The target was urease subunit gamma, a small subunit of the enzyme that hydrolyses urea. Its binding site was mostly helical, a hydrophobic surface bordered by charged side chains, with neighbouring loops and a strand at the edges.

Target sequence: MQLTPREVEKLMIYTLSDVAFKRKARGLKLNYPEAVSIITETAMEGARDGKSVEDVMKEASKVLTKDDVMDGVADLIPNVQVEAIFTDGSRLVTVHDPIK

The starting design was a 65-residue minibinder that met this surface mainly through its first and third helices.

Starting sequence: RKLSKDEKRALRQRLSDLLYRMGENASGIPVAEFKANPVYGRELEDMIDDAFELLVPRVEAIENQ

Modelled complex:
Amino acid sequence: MQLTPREVEKLMIYTLSDVAFKRKARGLKLNYPEAVSIITETAMEGARDGKSVEDVMKEASKVLTKDDVMDGVADLIPNVQVEAIFTDGSRLVTVHDPIK
Amino acid sequence: RKLSKDEKRALRQRLSDLLYRMGENASGIPVAEFKANPVYGRELEDMIDDAFELLVPRVEAIENQ
């Protein structure tokens, strides 16, 4: 009936990622919260798609390159930690050095 | 149902808090430092406004299911 706080938070992350992807599709360079949002959503969606933890980490580290982000943003994001729901349960995924 | 004025205000605050927390968690840079930066602060507020505009109808659609 009423959305739980966790359900609202997930919807917020997806909505933030939608905004960031629209900017990326327009060829605009992303700031660091936009980059974090895309990386986070990519990991969450990979887990929901039934991919392994390893594949999710690999794909989330490929979604953005340094050319996609403003100068210095890659250095601001040494890792992204995402609680993602896999087919066998929730897991904490750490995406190391996600922007190359 | 539609969200009240107070519910929308609270929802926007939660969206803002989430975005800043995600940035702090990824970078280790405190939220206050990002808010004080005139470039990052404006970019974050613009992103919040754009995302909030999409978020409200999404919440309302789900609350009507």

All structures and binding outcomes described here were computed predictions, and none was measured. Each variant was made from the best design so far, called the current lead, and compared with it. Mutations always refer to the binder.

## Variant 1: R21N

Arg21, on the binder's first helix, formed a salt bridge with target Glu9. When R21N was introduced into the starting design, predicted binding was left essentially unchanged. Asn21 made no lasting contact with the target, which suggested that the bridge had been worth little, as is common for ion pairs exposed to water. The mutation was not kept.

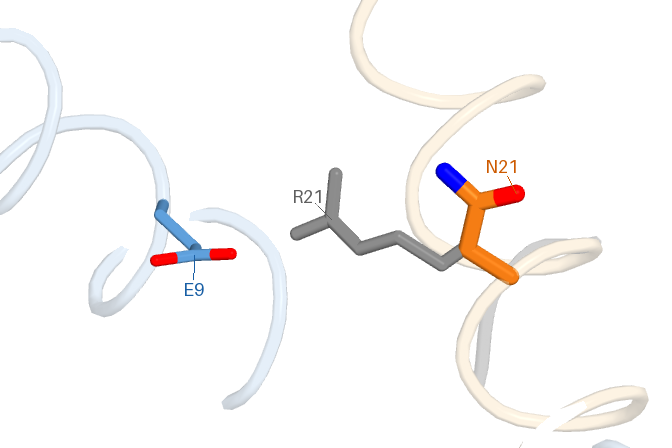
R21N is shown with target Glu9, with the old side chain in gray, the new one in orange and the target's residues in blue. In every panel, a dashed line is a polar contact in that particular model; the text counts only contacts that most of the models share.

## Variant 2: L15Y and E43S

Binder Leu15 lay against target Met12 and Leu16, while Glu43, on the third helix, touched target Asn31. Under L15Y and E43S, predicted affinity moved sharply downward, and the starting design remained the current lead. The complex could not be modelled reliably, so there were no new contacts to interpret. A bulky, polar-tipped tyrosine may have fitted poorly in the leucine's place, but the two mutations were not separated.

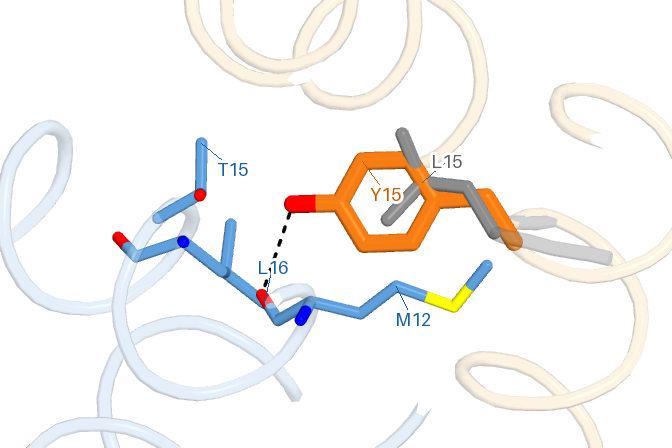
L15Y is shown with target Met12, Thr15 and Leu16.

## Variant 3: R21Y and M22Y

Next to Arg21 and its bridge to target Glu9, binder Met22 rested on target Val36 and Thr40. For modelled binding, replacing both with tyrosine was harmful, and the pair was dropped. Tyr21 found no stable partner, and Tyr22 kept target Thr40 but traded Val36 for Ile13. Since losing the bridge had already been tolerated, the likelier cause was a rigid ring replacing the flexible methionine.

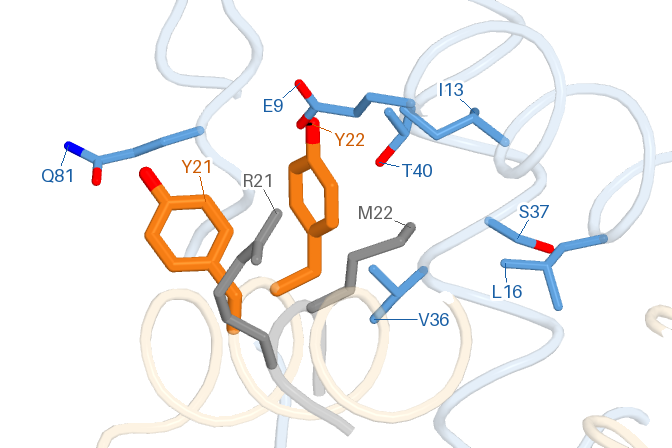
R21Y and M22Y are shown with target residues including Glu9, Ile13, Val36 and Thr40.

## Variant 4: N25T and E63I

Binder Asn25 had no persistent contact, whereas Glu63 touched target Gln2 and hydrogen-bonded to the backbone of target Leu3. When N25T and E63I were introduced, predicted binding improved, and both were carried forward. Thr25 settled against target Gln81, while Ile63 only grazed target Met1. The new threonine contact may have outweighed the lost hydrogen bond, although neither mutation could be credited alone.

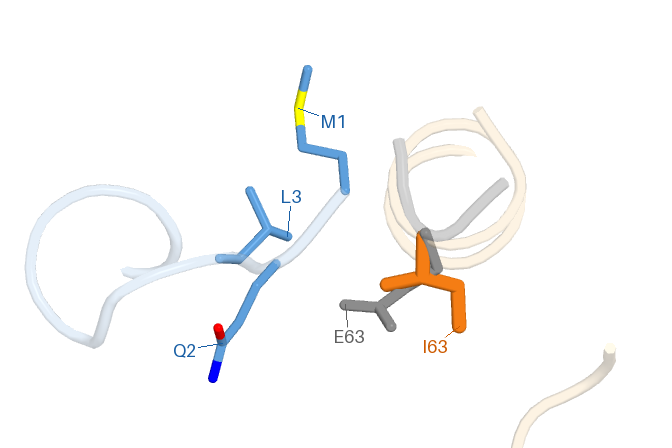
E63I is shown with target Met1, Gln2 and Leu3.

## Variant 5: L44H

Leu44, on the binder's third helix, sat against target Pro33. Under L44H, computed affinity moved upward, and this variant became the current lead. His44 retained the proline contact and added target Tyr32, probably because a flat ring suited those two cyclic side chains. Elsewhere, the bridge from binder Arg21 to target Glu9 disappeared, another sign that it was dispensable.

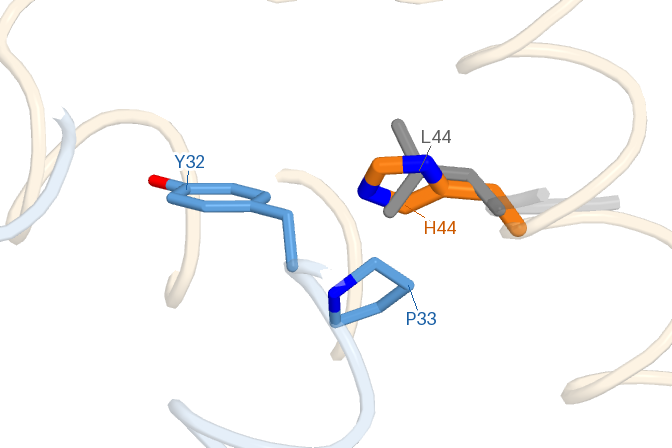
L44H is shown with target Tyr32 and Pro33.

## Variant 6: R14M

Arg14, on the binder's first helix, leaned on target Val8. For predicted binding, R14M was inconsequential, and it was not kept. The methionine reached target Val8 and Met12. Binder Leu18, Leu55 and Val59 picked up target Ile13, Thr15 and Leu3, respectively, but binder Leu11 let go of Met12. The packing seemed to have been redistributed without net benefit.

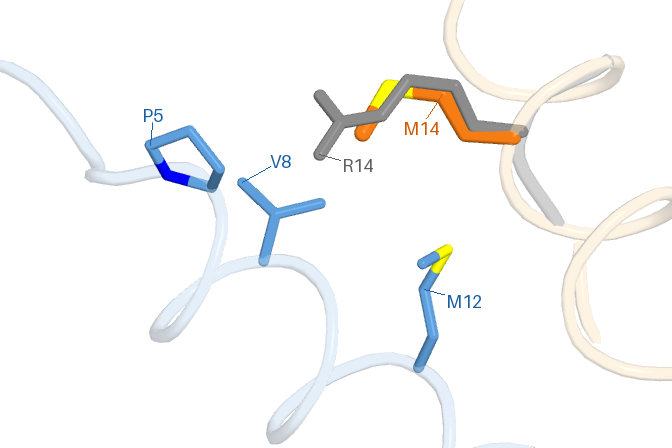
R14M is shown with target Pro5, Val8 and Met12.

## Variant 7: F34I

Phe34, on the binder's second helix, contacted target Tyr32. When F34I was introduced into the current lead, modelled binding improved, and the mutation was retained. Ile34 itself hardly reached Tyr32, but binder Tyr40 now lay against that ring, and binder Leu18 gained target Ile13. The benefit may therefore have been indirect, with the smaller side chain making room for another residue to engage the target.

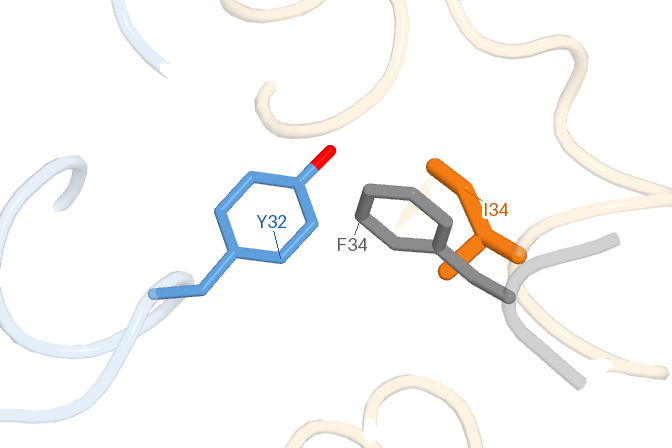
F34I is shown with target Tyr32.

## Variant 8: S27W and R58A

In the current lead, Ser27 hydrogen-bonded to target Tyr32 and touched both it and Leu76. Binder Arg58 lay along target Leu11 and Thr15, with a hydrogen bond to Thr15 and a salt bridge to Asp18. Under S27W and R58A, predicted affinity fell, and neither was kept.

Trp27 touched the same residues and bonded to Tyr32 through backbone, while Ala58 retained only target Leu11. Binder Ala51 gained target Thr15, but binder Tyr40 lost Tyr32. Either the loss of the arginine's polar interactions or crowding by the tryptophan could have been responsible.

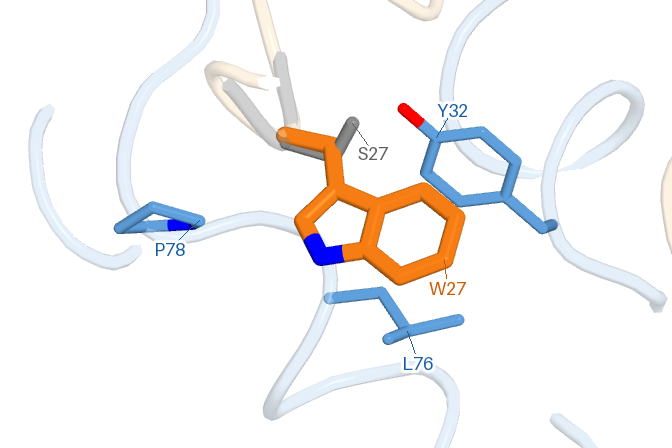
S27W is shown with target Tyr32, Leu76 and Pro78.

## Variant 9: G23Q and L55T

Binder Gly23 made a backbone hydrogen bond to target Tyr32, and binder Leu55 covered target Leu11 and Met12. For computed binding, G23Q with L55T was harmful, so the current lead stood. Gln23 preserved the bond and added contacts with target Tyr32, Pro33 and Val36, but Thr55 only brushed target Met12 and Thr15. Losing the leucine's hydrophobic packing was a plausible cause, though the glutamine might also have been too large.

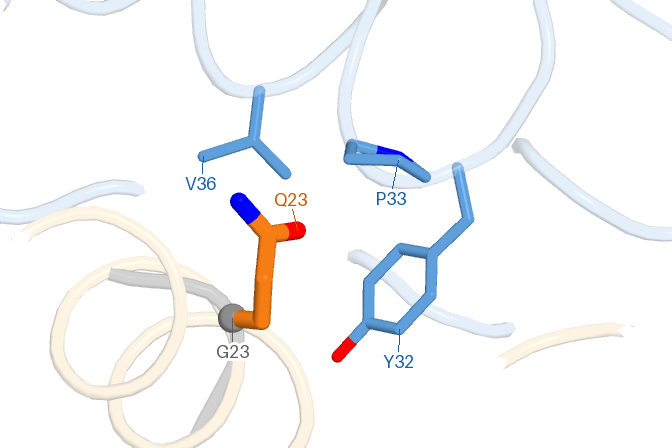
G23Q is shown with target Tyr32, Pro33 and Val36.

## Variant 10: A26S and E43M

Binder Ala26 touched target Val36, and binder Glu43 by now met target Asn31 and Pro33. When A26S and E43M were introduced, predicted binding stayed about the same, and neither was adopted. Both new side chains kept their predecessors' partners. Binder Gly23 and Ser27 lost their hydrogen bonds to target Tyr32, and Ser27 its packing there too; the contacts did not explain why this cost so little.

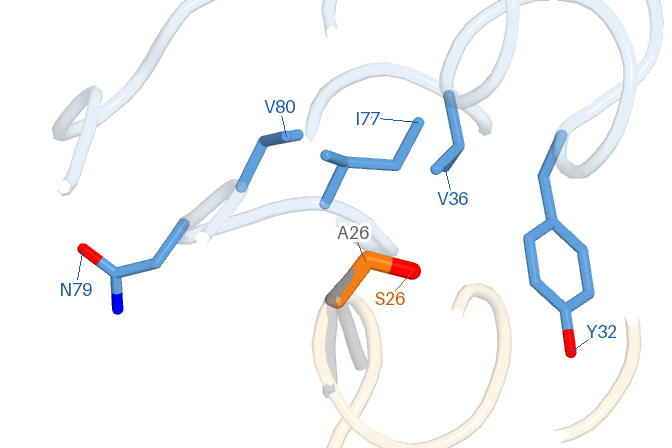
A26S is shown with target residues including Tyr32, Val36 and Asn79.

## Variant 11: H44F and M47L

Binder His44 lay against target Tyr32 and Pro33, and Met47, a helical turn along, spanned target Leu16, Pro33 and Glu34. Under H44F and M47L, modelled affinity did not move appreciably, and the current lead was unchanged. Phe44 held the same partners, Leu47 added target Val19, and binder Ala51 gained target Thr15. Ring shape thus appeared to matter more at position 44 than histidine's polarity.

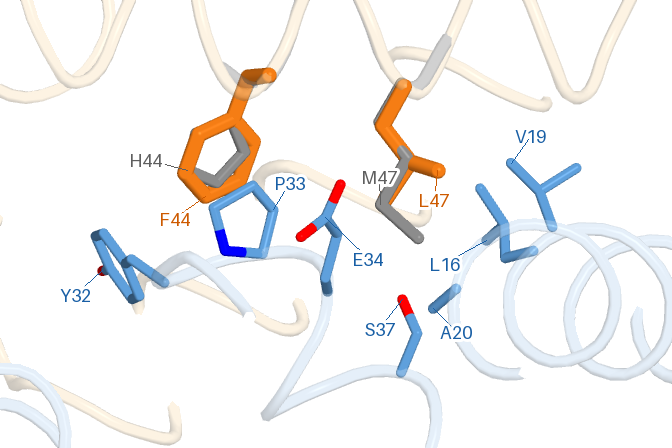
H44F and M47L are shown with target residues including Leu16, Val19, Tyr32, Pro33 and Glu34.

## Variant 12: R14F and Q65L

Binder Arg14 at this stage contacted target Val8 and Met12, while the binder's terminal Gln65 scarcely reached target Met1. For predicted binding, R14F with Q65L made no real difference, and the pair was set aside. Phe14 extended onto target Pro5 and Glu9 as well, Leu65 remained marginal, and binder Leu18 lost target Ile13. That loss may have offset the ring's broader coverage.

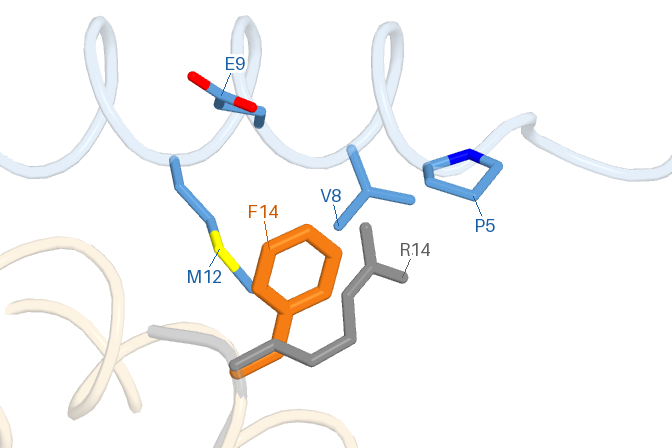
R14F is shown with target Pro5, Val8, Glu9 and Met12.

## Variant 13: R14W and M22Y

These mutations replaced Arg14, over target Val8 and Met12, and Met22, over target Val36 and Thr40. When R14W and M22Y were introduced, computed binding was greatly weakened, and both were discarded. Trp14 covered target Pro5, Val8, Glu9 and Met12 and hydrogen-bonded to Glu9. Tyr22 again exchanged target Val36 for Ile13. Its presence in a second weakened variant made M22Y the main suspect, although the bulky tryptophan may have deepened the loss.

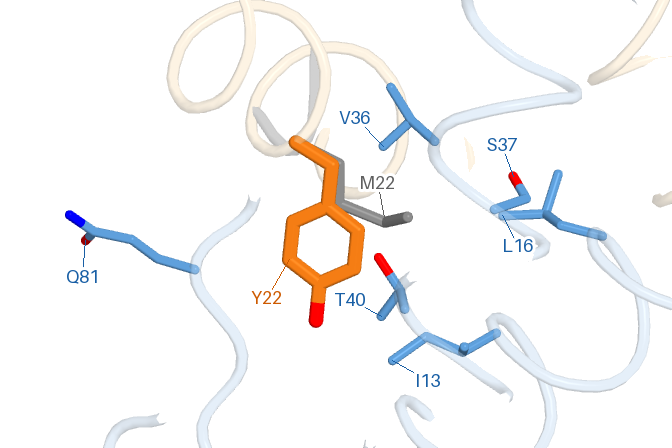
M22Y is shown with target residues including Ile13, Val36 and Thr40.

## Variant 14: L15F and E43L

Binder Leu15 still sat on target Met12 and Leu16, and binder Glu43 on target Asn31 and Pro33. Under L15F and E43L, predicted affinity moved downward, and the pair was dropped. Both replacements kept those partners, but binder Asp50 and Leu54 came away from target Val19 and Thr15, respectively. A ring at position 15 may have wedged the third helix outward, which would also fit the result with tyrosine there.

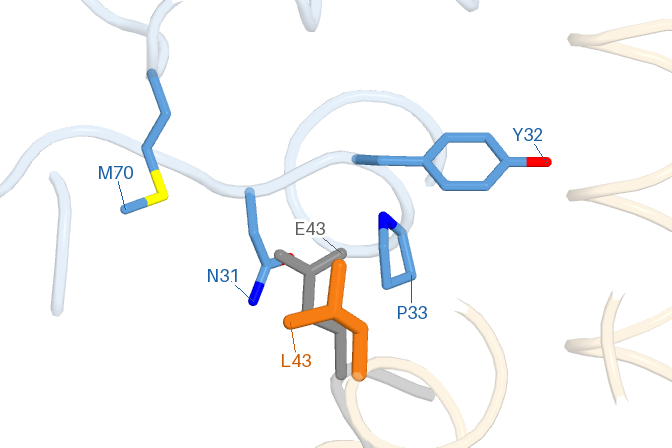
E43L is shown with target Asn31, Tyr32, Pro33 and Met70.

## Variant 15: M47L

Binder Met47, which contacted target Leu16, Pro33 and Glu34, was now changed alone. For modelled binding, M47L was inconsequential, and methionine stayed. Leu47 again added target Val19, and binder Ala51 again reached target Thr15. The two similarly sized hydrophobic residues seemed interchangeable, which implied that H44F had also been roughly neutral.

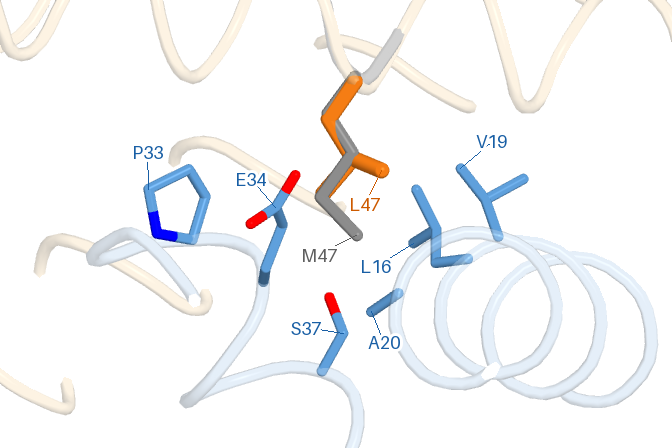
M47L is shown with target residues including Leu16, Val19, Pro33 and Glu34.

## Variant 16: E43M

Binder Glu43, beside target Asn31 and Pro33, was likewise changed alone. When E43M was introduced, predicted binding was essentially unaltered, and it was not kept. Met43 held both contacts, while binder Leu11 lost target Met12, and binder Gly23 and Ser27 lost their hydrogen bonds to target Tyr32. The charge at position 43 looked unnecessary, which pointed further toward position 15 as the trouble in variants 2 and 14.

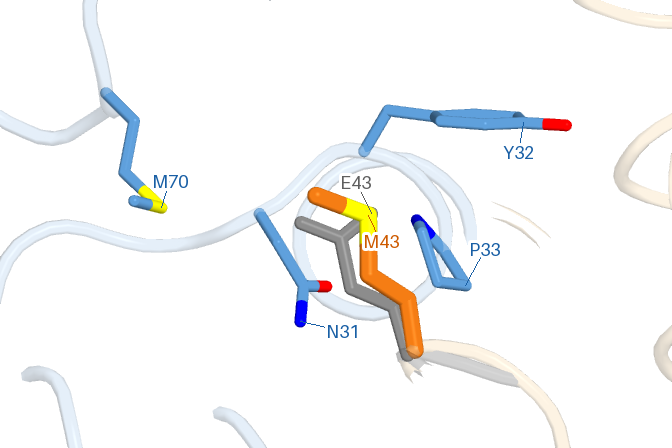
E43M is shown with target Asn31, Tyr32, Pro33 and Met70.

## Variant 17: T25D and M47L

Binder Thr25 rested on target Gln81, and binder Met47 on target Leu16, Pro33 and Glu34. Under T25D and M47L, computed affinity held about level, and the current lead stood. Asp25 only skimmed target Asn79 and Gln81, while Leu47 once more added target Val19. Because M47L alone had been neutral, the threonine's contact appeared inessential, leaving the gain in variant 4 without a clear explanation.

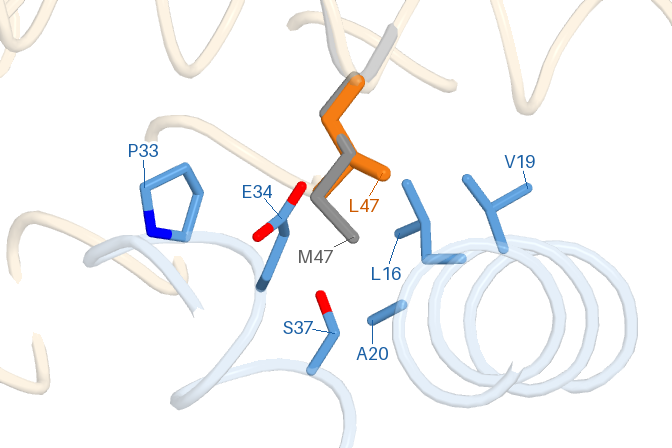
M47L is shown with target Leu16, Val19, Ala20, Pro33, Glu34 and Ser37.

## Variant 18: Y40W

Tyr40, on the binder's third helix, lay against target Tyr32 and Leu76. For predicted binding, Y40W was of little consequence, and tyrosine was retained. Trp40 met the same two residues, while binder Leu18 lost target Ile13. Either aromatic side chain seemed able to cover this patch, with no evident reward for the larger one.

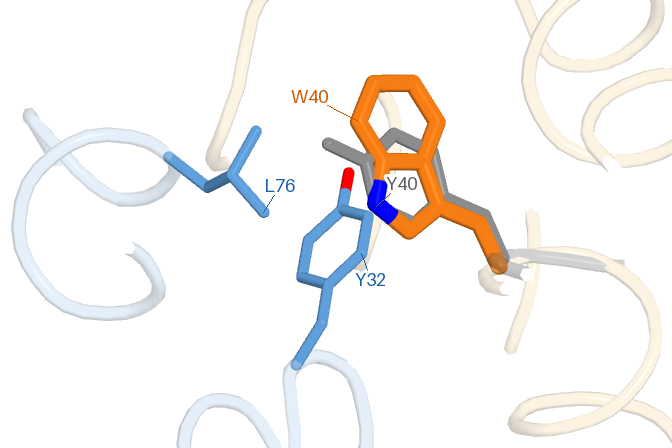
Y40W is shown with target Tyr32 and Leu76.

## The final design and what the target favored

The best design was variant 7, which carried N25T, F34I, L44H and E63I. Its predicted binding was far better than that of the starting design, and its interface was modelled with confidence.

Final sequence: RKLSKDEKRALRQRLSDLLYRMGETASGIPVAEIKANPVYGREHEDMIDDAFELLVPRVEAIINQ

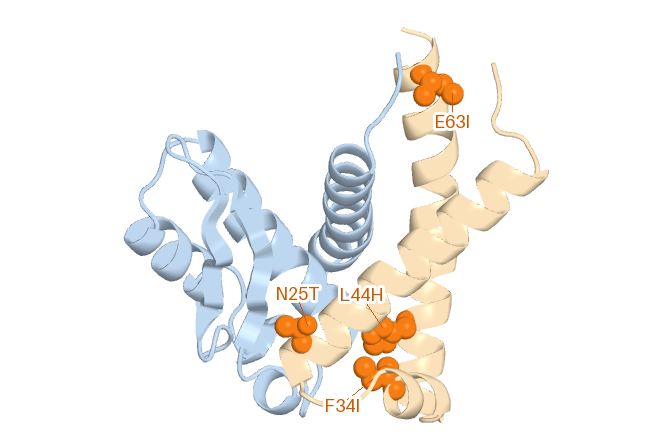
The whole final complex is shown with the target in pale blue, the binder in pale orange and the side chains that differ from the start as orange spheres.

The predictions favored an aliphatic core, with binder Leu15, Leu18, Leu19, Met47, Ala51 and Leu55 covering the surface around target Met12 and Leu16, and a flexible Met22 on target Val36 and Thr40. Leucine served equally well at position 47. Beside this core, binder Arg58 supplied a long, positively charged partner for target Thr15 and Asp18.

Around target Tyr32 and Pro33, the predictions favored a ring at binder position 44, either histidine or phenylalanine, and isoleucine over phenylalanine at 34. Position 40 accepted tyrosine or tryptophan, and the best design kept small residues at 23, 26 and 27. Binder positions 14, 21, 25 and 43 each tolerated a change of chemistry, and extra contacts alone were no guarantee of better predicted binding.

The changes to avoid were aromatic rings at binder positions 15 and 22, and shortening Leu55 or Arg58 while enlarging Gly23 or Ser27. Each of these warnings was inferred from paired mutations, but together they suggested that the predictions favored keeping the aliphatic core intact and refining the fit around target Tyr32.